User: The target is an MMB_0454 family protein from Mycoplasmopsis.

Target sequence: MNILSLNCGLNQIVNIHENAFLNIIDSAIKKHKNIKLISVPKIIFADDQSNISIFLNVKLKSLNKNLINSIQDLQNDLEDLINSTIGIKPTNIQIACLGLV

Starting minibinder: GTYTIDLSKVKDYKGNPLISSTVEVDKDEDEDVEVIIGKYKVIVDLEEDENGEKYAFVTVRDKETGETYFLLMPLPN

Predicted starting complex, target first:
Amino acid sequence: MNILSLNCGLNQIVNIHENAFLNIIDSAIKKHKNIKLISVPKIIFADDQSNISIFLNVKLKSLNKNLINSIQDLQNDLEDLINSTIGIKPTNIQIACLGLV
Amino acid sequence: GTYTIDLSKVKDYKGNPLISSTVEVDKDEDEDVEVIIGKYKVIVDLEEDENGEKYAFVTVRDKETGETYFLLMPLPN
């Protein structure tokens, strides 16, 4: 079962399912107009349910003279959104840029 | 001191590592570290956020296809 389990204090456990992360990723991608997600994101849940890693495959809609910064901006946005949601930073975020649309 | 950056964490679409080696980066390194491993150009950039937490941005470019893989990973302090 693909869930993340968080201890939120006051003896409460919050379970966060894969769909919540897919929604976060979709929201972040929409802010990045030159980047197109070309497959369903792959989310790896730690065996102890403590954290996640994210793998995205993307293409660019047009050549951007600063590709590295564009992808790093998306990585930073994803990290910030996930951290704001679950209170921890994901183990890693990988983005594969496979060329132009 | 150095960080040891495990390049095997960068995966292709099938989940296979692109490169099975490491890069050693000085913890105080201010510039990008570039290395060529076979057909891959690897760039490691160490960053620190506003809270003092450290990260590696790893870029792996396949020079034959132009496909580029970007990994963001937190580093220990």

All structures here, and all verdicts on binding, are computed rather than measured.

Should I expect the binder swaps K14E and P74I to leave binding intact, or change it?

Expert: Change it, much for the better, by prediction. Pro74, in binder strand 6, rests against target Thr91. Ile74 touches target Lys89 and forms a backbone hydrogen bond with Thr91, plausibly because it has the amide hydrogen that proline lacks. Binder Phe57 loses contact with target Gln75. Glu14, in a loop, only grazes target Lys42, so Ile74 is the likelier contributor. This variant becomes the reference, the design that new swaps build on and are compared with.

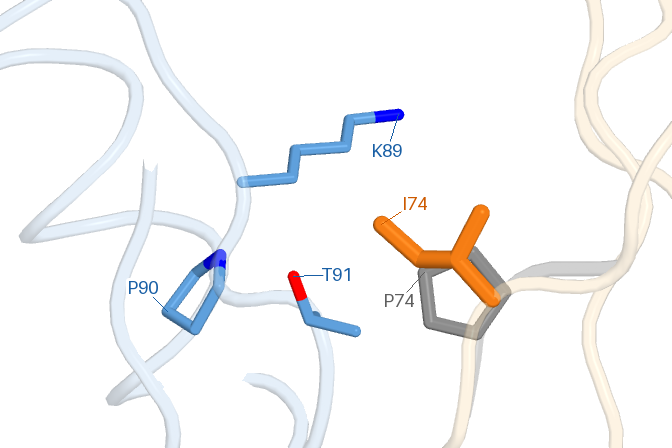
P74I beside target Lys89, Pro90 and Thr91, with the old side chain gray, the new one orange and target residues blue. Each close-up shows one of several predicted models, with close polar atoms joined by dashes; the description keeps to bonds found in a majority of the models.

User: Is K11M with E53G and E67K an upgrade?

Expert: No, a large predicted downgrade. Met11 keeps the contacts with target Phe55 and Gln94, and Lys67 still meets target Leu98. Gly53, however, gives up a salt bridge to target Lys89 and may loosen binder strand 5.

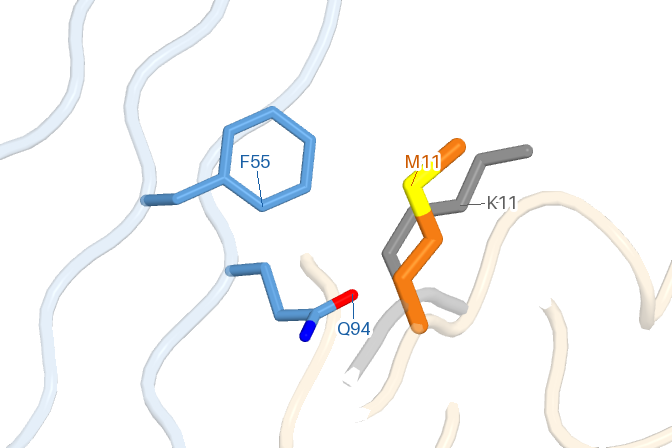
K11M beside target Phe55 and Gln94.

User: Should the combination E53R, F57A and L72F be avoided?

Expert: Yes, predicted binding drops sharply. The variant cannot be placed reliably on the target, so its contacts are unknown. Arg53 may repel target Lys89, and phenylalanine may fit poorly where Leu72 lies against target Gln75, Glu79 and Ile93.

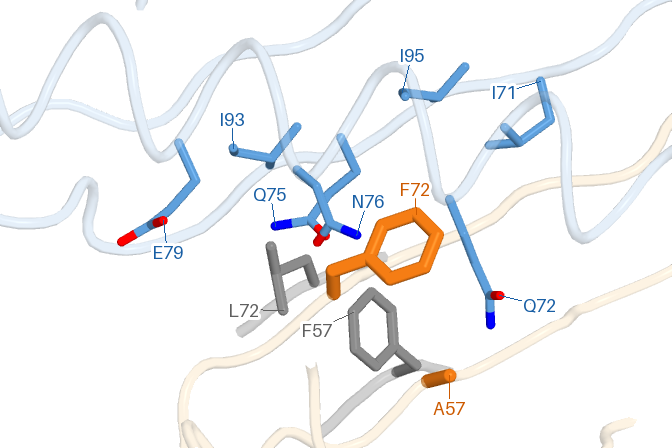
L72F and F57A near target Gln72, Gln75, Glu79 and Ile93.

User: Is the F57L, F70M, L71T variant a stronger binder?

Expert: No, it's predicted to be far weaker, with no dependable bound structure. In the reference, Phe70 nestles against target Leu67, Ile68 and Ile71, while binder Leu71 covers target Asn92 and Gln94. A flexible methionine and a small, polar threonine may fill those sites less well.

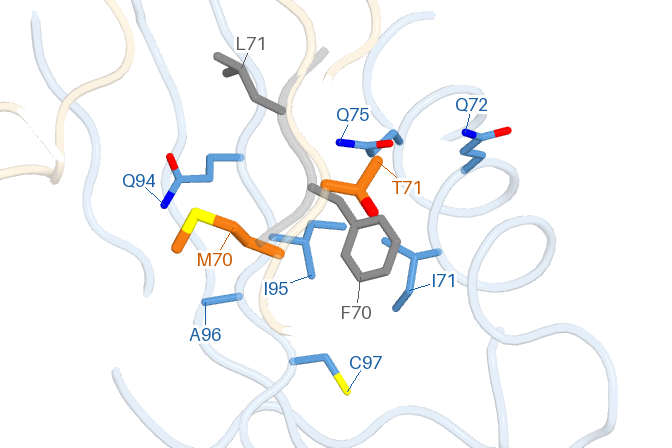
F70M and L71T laid onto the reference pose, near target Ile71, Gln75, Gln94 and Ile95.

User: Is binding impaired by N51D, I74P and P76E?

Expert: Yes, impaired in the prediction. Binder loop positions 51 and 76 make no lasting target contact before or after. Pro74 only brushes target Pro90 and Thr91, and its missing backbone bond probably outweighs a new contact between binder Tyr55 and target Lys89.

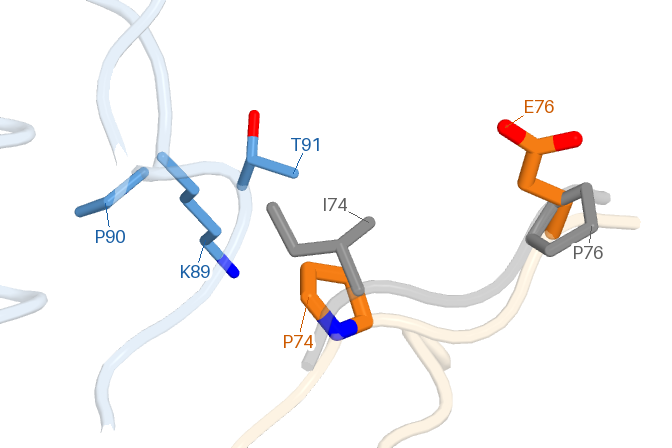
I74P and P76E with target Lys89, Pro90 and Thr91.

User: I'm curious whether E14D with T68M holds the target more firmly than the reference does.

Expert: No, about as firmly, as modelled. Asp14 skims target Lys42 as glutamate does, and Met68 keeps the bond to target Cys97, which uses only backbone atoms. Binder Phe70 loses touch with target Leu67 at no evident net cost. The reference stays.

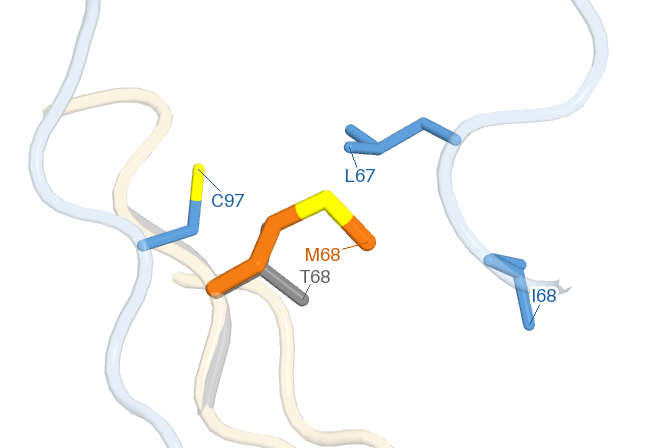
T68M beside target Leu67, Ile68 and Cys97.

User: Should I expect D49E and L72I to leave binding intact, or change it?

Expert: Change it, much for the worse, by prediction. Asp49, in binder strand 4, has a salt bridge with target Lys89 that the longer Glu49 fails to keep. Ile72 retains its backbone bond and its contact with target Gln75, but loses leucine's packing against target Glu79 and Ile93. Shape seems to matter even when charge and hydrophobicity are conserved.

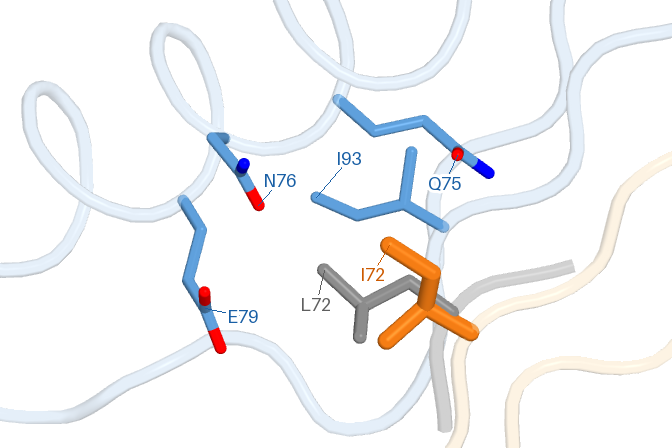
L72I beside target Gln75, Asn76, Glu79 and Ile93.

User: Is T68K with Y69F an upgrade?

Expert: No, a steep computed downgrade, with no trustworthy placement on the target. In the reference, Thr68 bonds to the backbone of target Cys97 and Tyr69 leans on target Ala96. Both contacts look possible with the new residues, so they don't explain the loss.

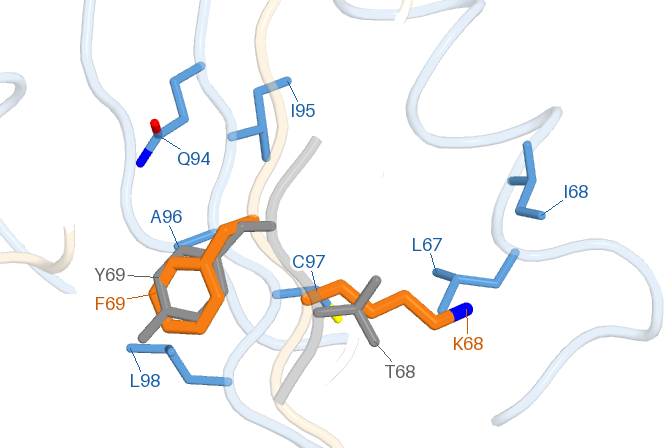
Y69F and T68K laid onto the reference pose, near target Ala96, Cys97 and Leu98.

User: Should F57L with L71I and I74V be avoided?

Expert: Yes, modelled binding falls a long way. Leu57 scarcely reaches target Gln72, binder Ile71 keeps target Gln94 but loses Asn92, and Val74 keeps its backbone bond but leaves target Lys89. Binder Leu72 also stops packing against target Ile93. These small losses may add up.

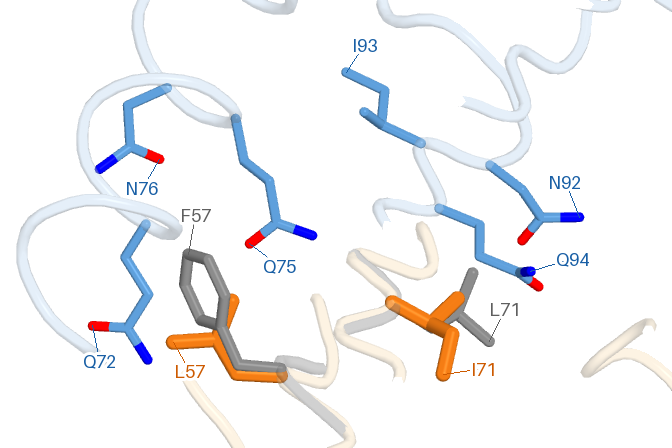
L71I and F57L near target Gln72, Asn92 and Gln94.

User: Is the V10F, E53D, E67R variant a stronger binder?

Expert: No, it's expected to be much weaker. The contacts don't show why. Phe10 still grazes target Gln94, Asp53 still pairs with target Lys89, and Arg67 still meets target Leu98, which binder Tyr13 now touches too.

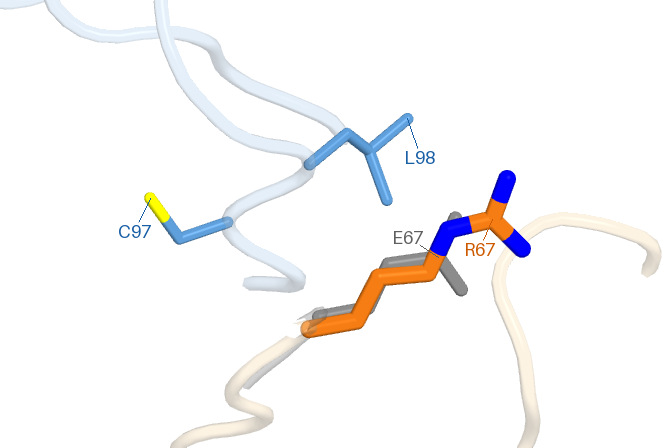
E67R beside target Cys97 and Leu98.

User: Is binding impaired by F70R, L71K and I74P?

Expert: Yes, severely in the prediction, which settles on no convincing complex. Arginine would bring a charge to the hydrophobic target patch that Phe70 occupies, lysine replaces the leucine over target Asn92 and Gln94, and proline cannot donate a backbone hydrogen bond. Any of these could contribute.

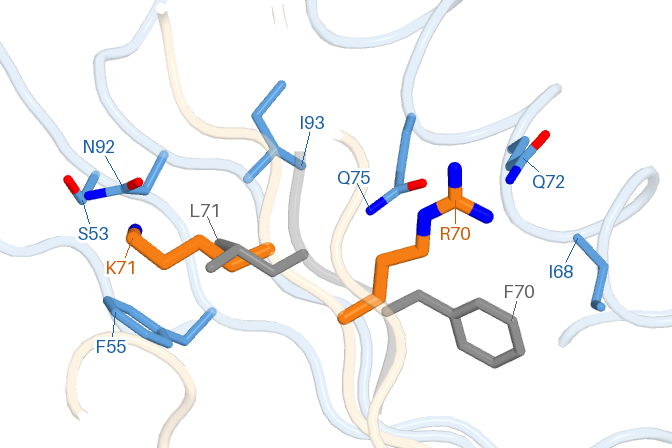
F70R and L71K laid onto the reference pose, near target Phe55, Ile68, Gln75 and Asn92.

User: Do F70H, L71D and I74P leave the target more firmly bound?

Expert: No, far less firmly, by prediction, and the bound arrangement is again uncertain. Histidine keeps a ring at binder position 70 but is more polar, and aspartate and proline both suit strands poorly. Together they probably undermine the pairing with the target's strand.

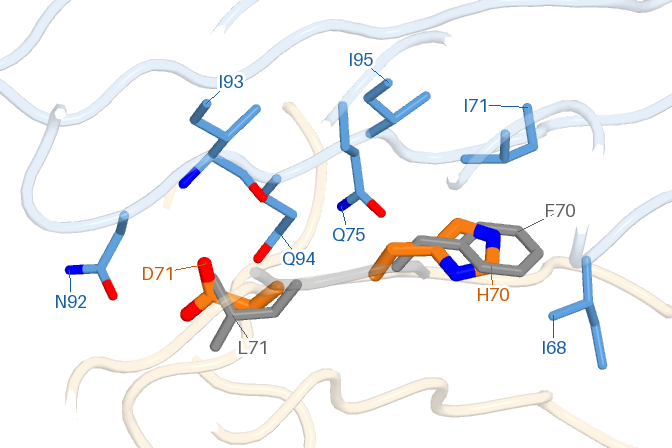
F70H and L71D laid onto the reference pose, near target Ile68, Ile71, Asn92 and Gln94.

User: Should I expect K9E, S21E and E67N to leave binding intact, or change it?

Expert: Change it, for the better, as computed. Loop residue Lys9 only skims target Phe55 and Gln94, whereas Glu9 makes a backbone hydrogen bond to Gln94. Asn67 keeps the contact with target Leu98, and binder Tyr13 joins it there. Position 21 stays out of steady contact. A better seated loop may explain the gain, and all three swaps enter the reference.

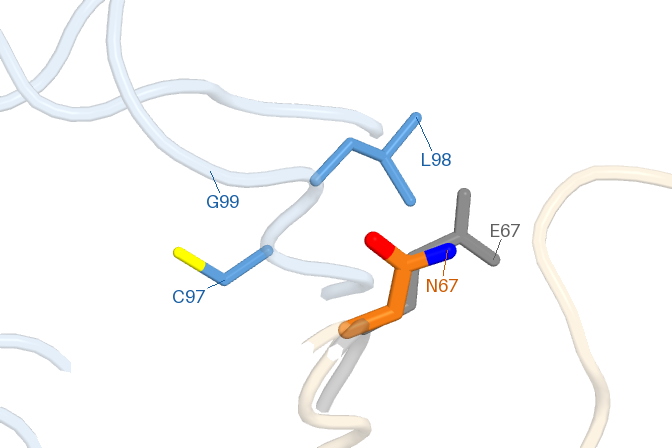
E67N beside target Cys97, Leu98 and Gly99.

User: Is K11I with F70Y and L71I an upgrade?

Expert: No, a predicted downgrade. Both new isoleucines keep their predecessors' partners. Tyr70 trades target Ile68 for Cys97 and makes a backbone hydrogen bond to target Gln75, though its hydroxyl may suit the hydrophobic patch poorly. In the binder loop, Tyr13 leaves target Leu98 and Glu9 switches from target Gln94 to Asn92. No single cause is isolated.

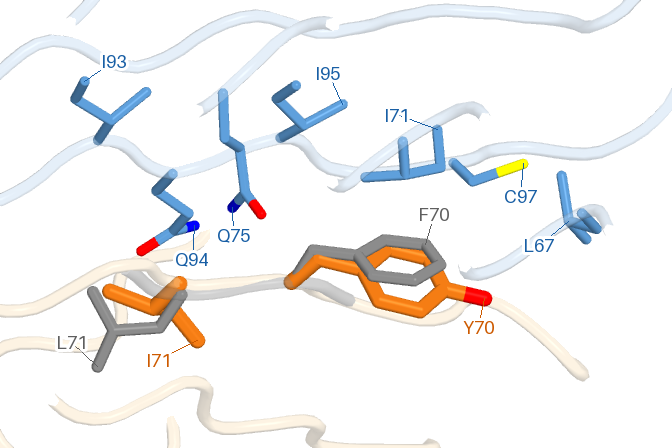
F70Y and L71I near target Ile71, Gln75, Gln94 and Cys97.

User: Should D49W with T59L and L72D be avoided?

Expert: Yes, expected binding drops heavily, and no reliable complex emerges. Trp49 cannot form the salt bridge to target Lys89, Leu59 adds bulk where threonine touches target Ile68, and Asp72 would put a negative charge near target Glu79. Each is a plausible cost.

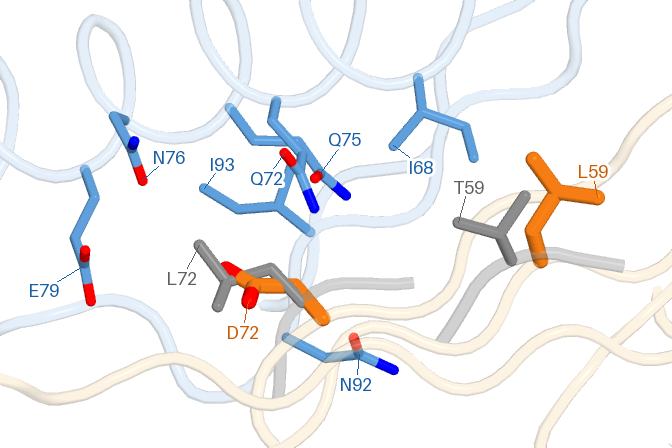
L72D and T59L near target Ile68, Gln75, Glu79 and Ile93.

User: Is the K11M, Y13L, L72R variant a stronger binder?

Expert: Yes, stronger in the prediction, and it becomes the reference. Arg72 gives up some of leucine's packing but forms a salt bridge with target Glu79, while still lying along target Gln75 and bonding to the backbone of target Ile93. Binder Tyr55 gains a hydrogen bond to that same glutamate.

Met11 keeps lysine's contacts, Leu13 holds target Leu98 but loses a backbone bond to target Asn57, and binder Glu9 moves from target Gln94 to Asn92. The new charge pair is an appealing explanation, though the swaps come together.

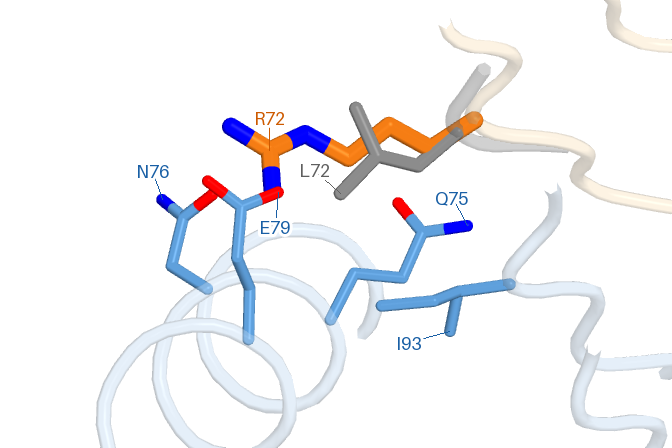
L72R beside target Gln75, Asn76, Glu79 and Ile93.

User: Is binding impaired by V33E, R72L and I74P?

Expert: Yes, modelled binding is impaired. Leu72 restores its earlier packing at the expense of the salt bridge to target Glu79, and Pro74 touches target Lys89 but forfeits the backbone bond to Thr91. Position 33, in binder strand 3, has no stable target contact either way, so the two reversions are the likelier causes.

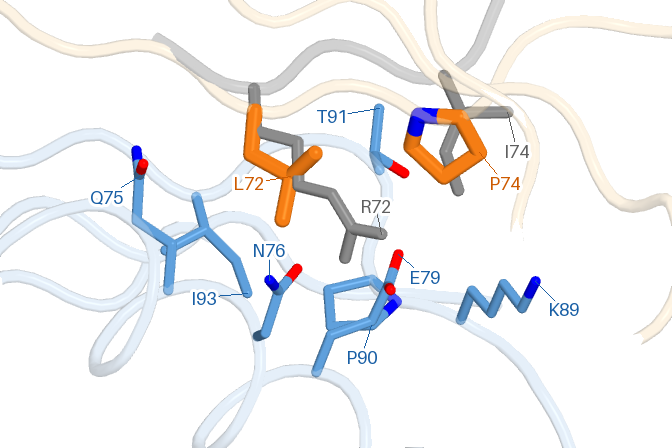
R72L and I74P near target Glu79, Lys89, Thr91 and Ile93.

User: I'm curious whether E53K with R72L grips the target more firmly than the reference does.

Expert: No, less firmly, by prediction. Lys53 loses the salt bridge to target Lys89, Leu72 loses the one to target Glu79, and binder Tyr55 no longer bonds to that glutamate. Leucine's regained packing apparently cannot compensate.

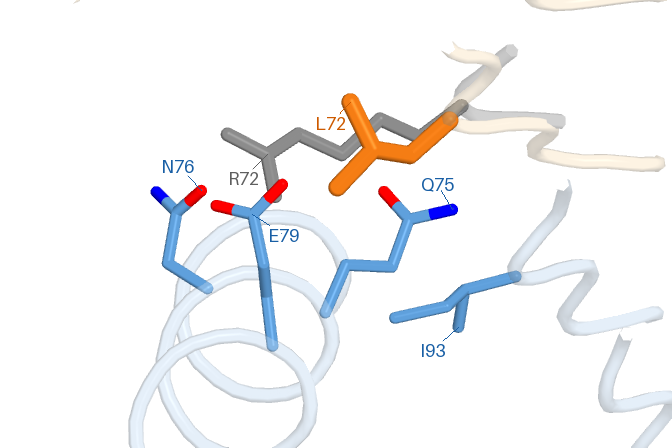
R72L beside target Gln75, Asn76, Glu79 and Ile93.

User: Should I expect M11L and F57S to leave binding intact, or change it?

Expert: Leave it intact, as computed, so the reference stays. Leu11 keeps the contacts with target Phe55 and Gln94 and adds target Lys42. Ser57 has no lasting target contact, and binder Tyr55 loses its bond to target Glu79. Phe57 only brushes target Gln72 and Gln75 in the reference, which may be why its ring can go.

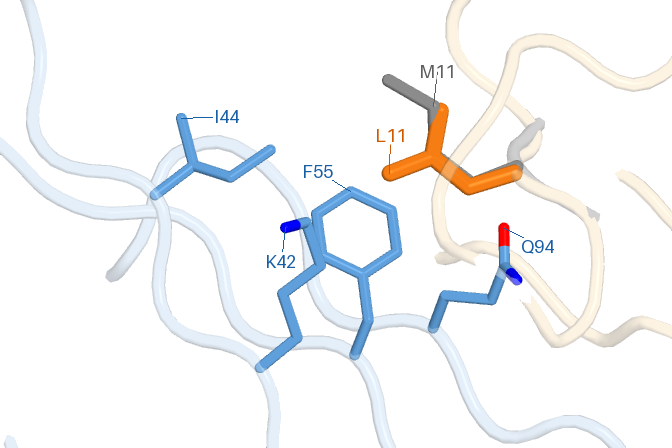
M11L beside target Lys42, Ile44, Phe55 and Gln94.

User: Which design is best overall, and what does this target want?

Expert: The best carries K9E, K11M, Y13L, K14E, S21E, E67N, L72R and P74I. It is predicted to bind far better than the start, with a confidently modelled interface.

Final sequence: GTYTIDLSEVMDLEGNPLISETVEVDKDEDEDVEVIIGKYKVIVDLEEDENGEKYAFVTVRDKETGNTYFLRMILPN

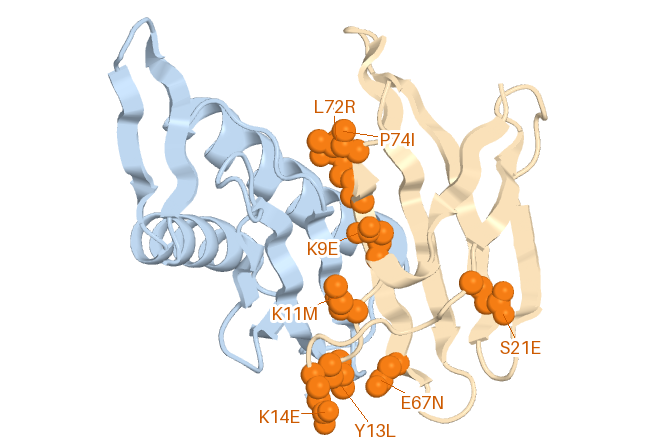
The final complex, with the target pale blue, the binder pale orange and side chains that differ from the start as orange spheres.

The predictions favor a binder strand that extends the target's sheet, with the backbones of positions 68, 70, 72 and 74 bonded to target Cys97, Ile95, Ile93 and Thr91. Along it, they favor Tyr69 over target Ala96, a nonpolar Phe70 against the helix bearing target Leu67, Ile68 and Ile71, Leu71 over target Asn92 and Gln94, and Ile74 beside target Lys89.

They also favor complementary charges, with Arg72 facing target Glu79, helped by a hydrogen bond from Tyr55, and Glu53 facing target Lys89. In the binder loop, hydrophobic side chains at 11 and 13 suit target Phe55 and Leu98, and Glu9 suits target Asn92. Binder positions 11 and 57 appear to allow some variety.

Since no swap is tested alone, the cautions are inferences. The predictions disfavor proline at 74, polar or charged replacements at 70 and 71, aspartate, isoleucine or phenylalanine at 72, and giving up the salt bridges to target Lys89.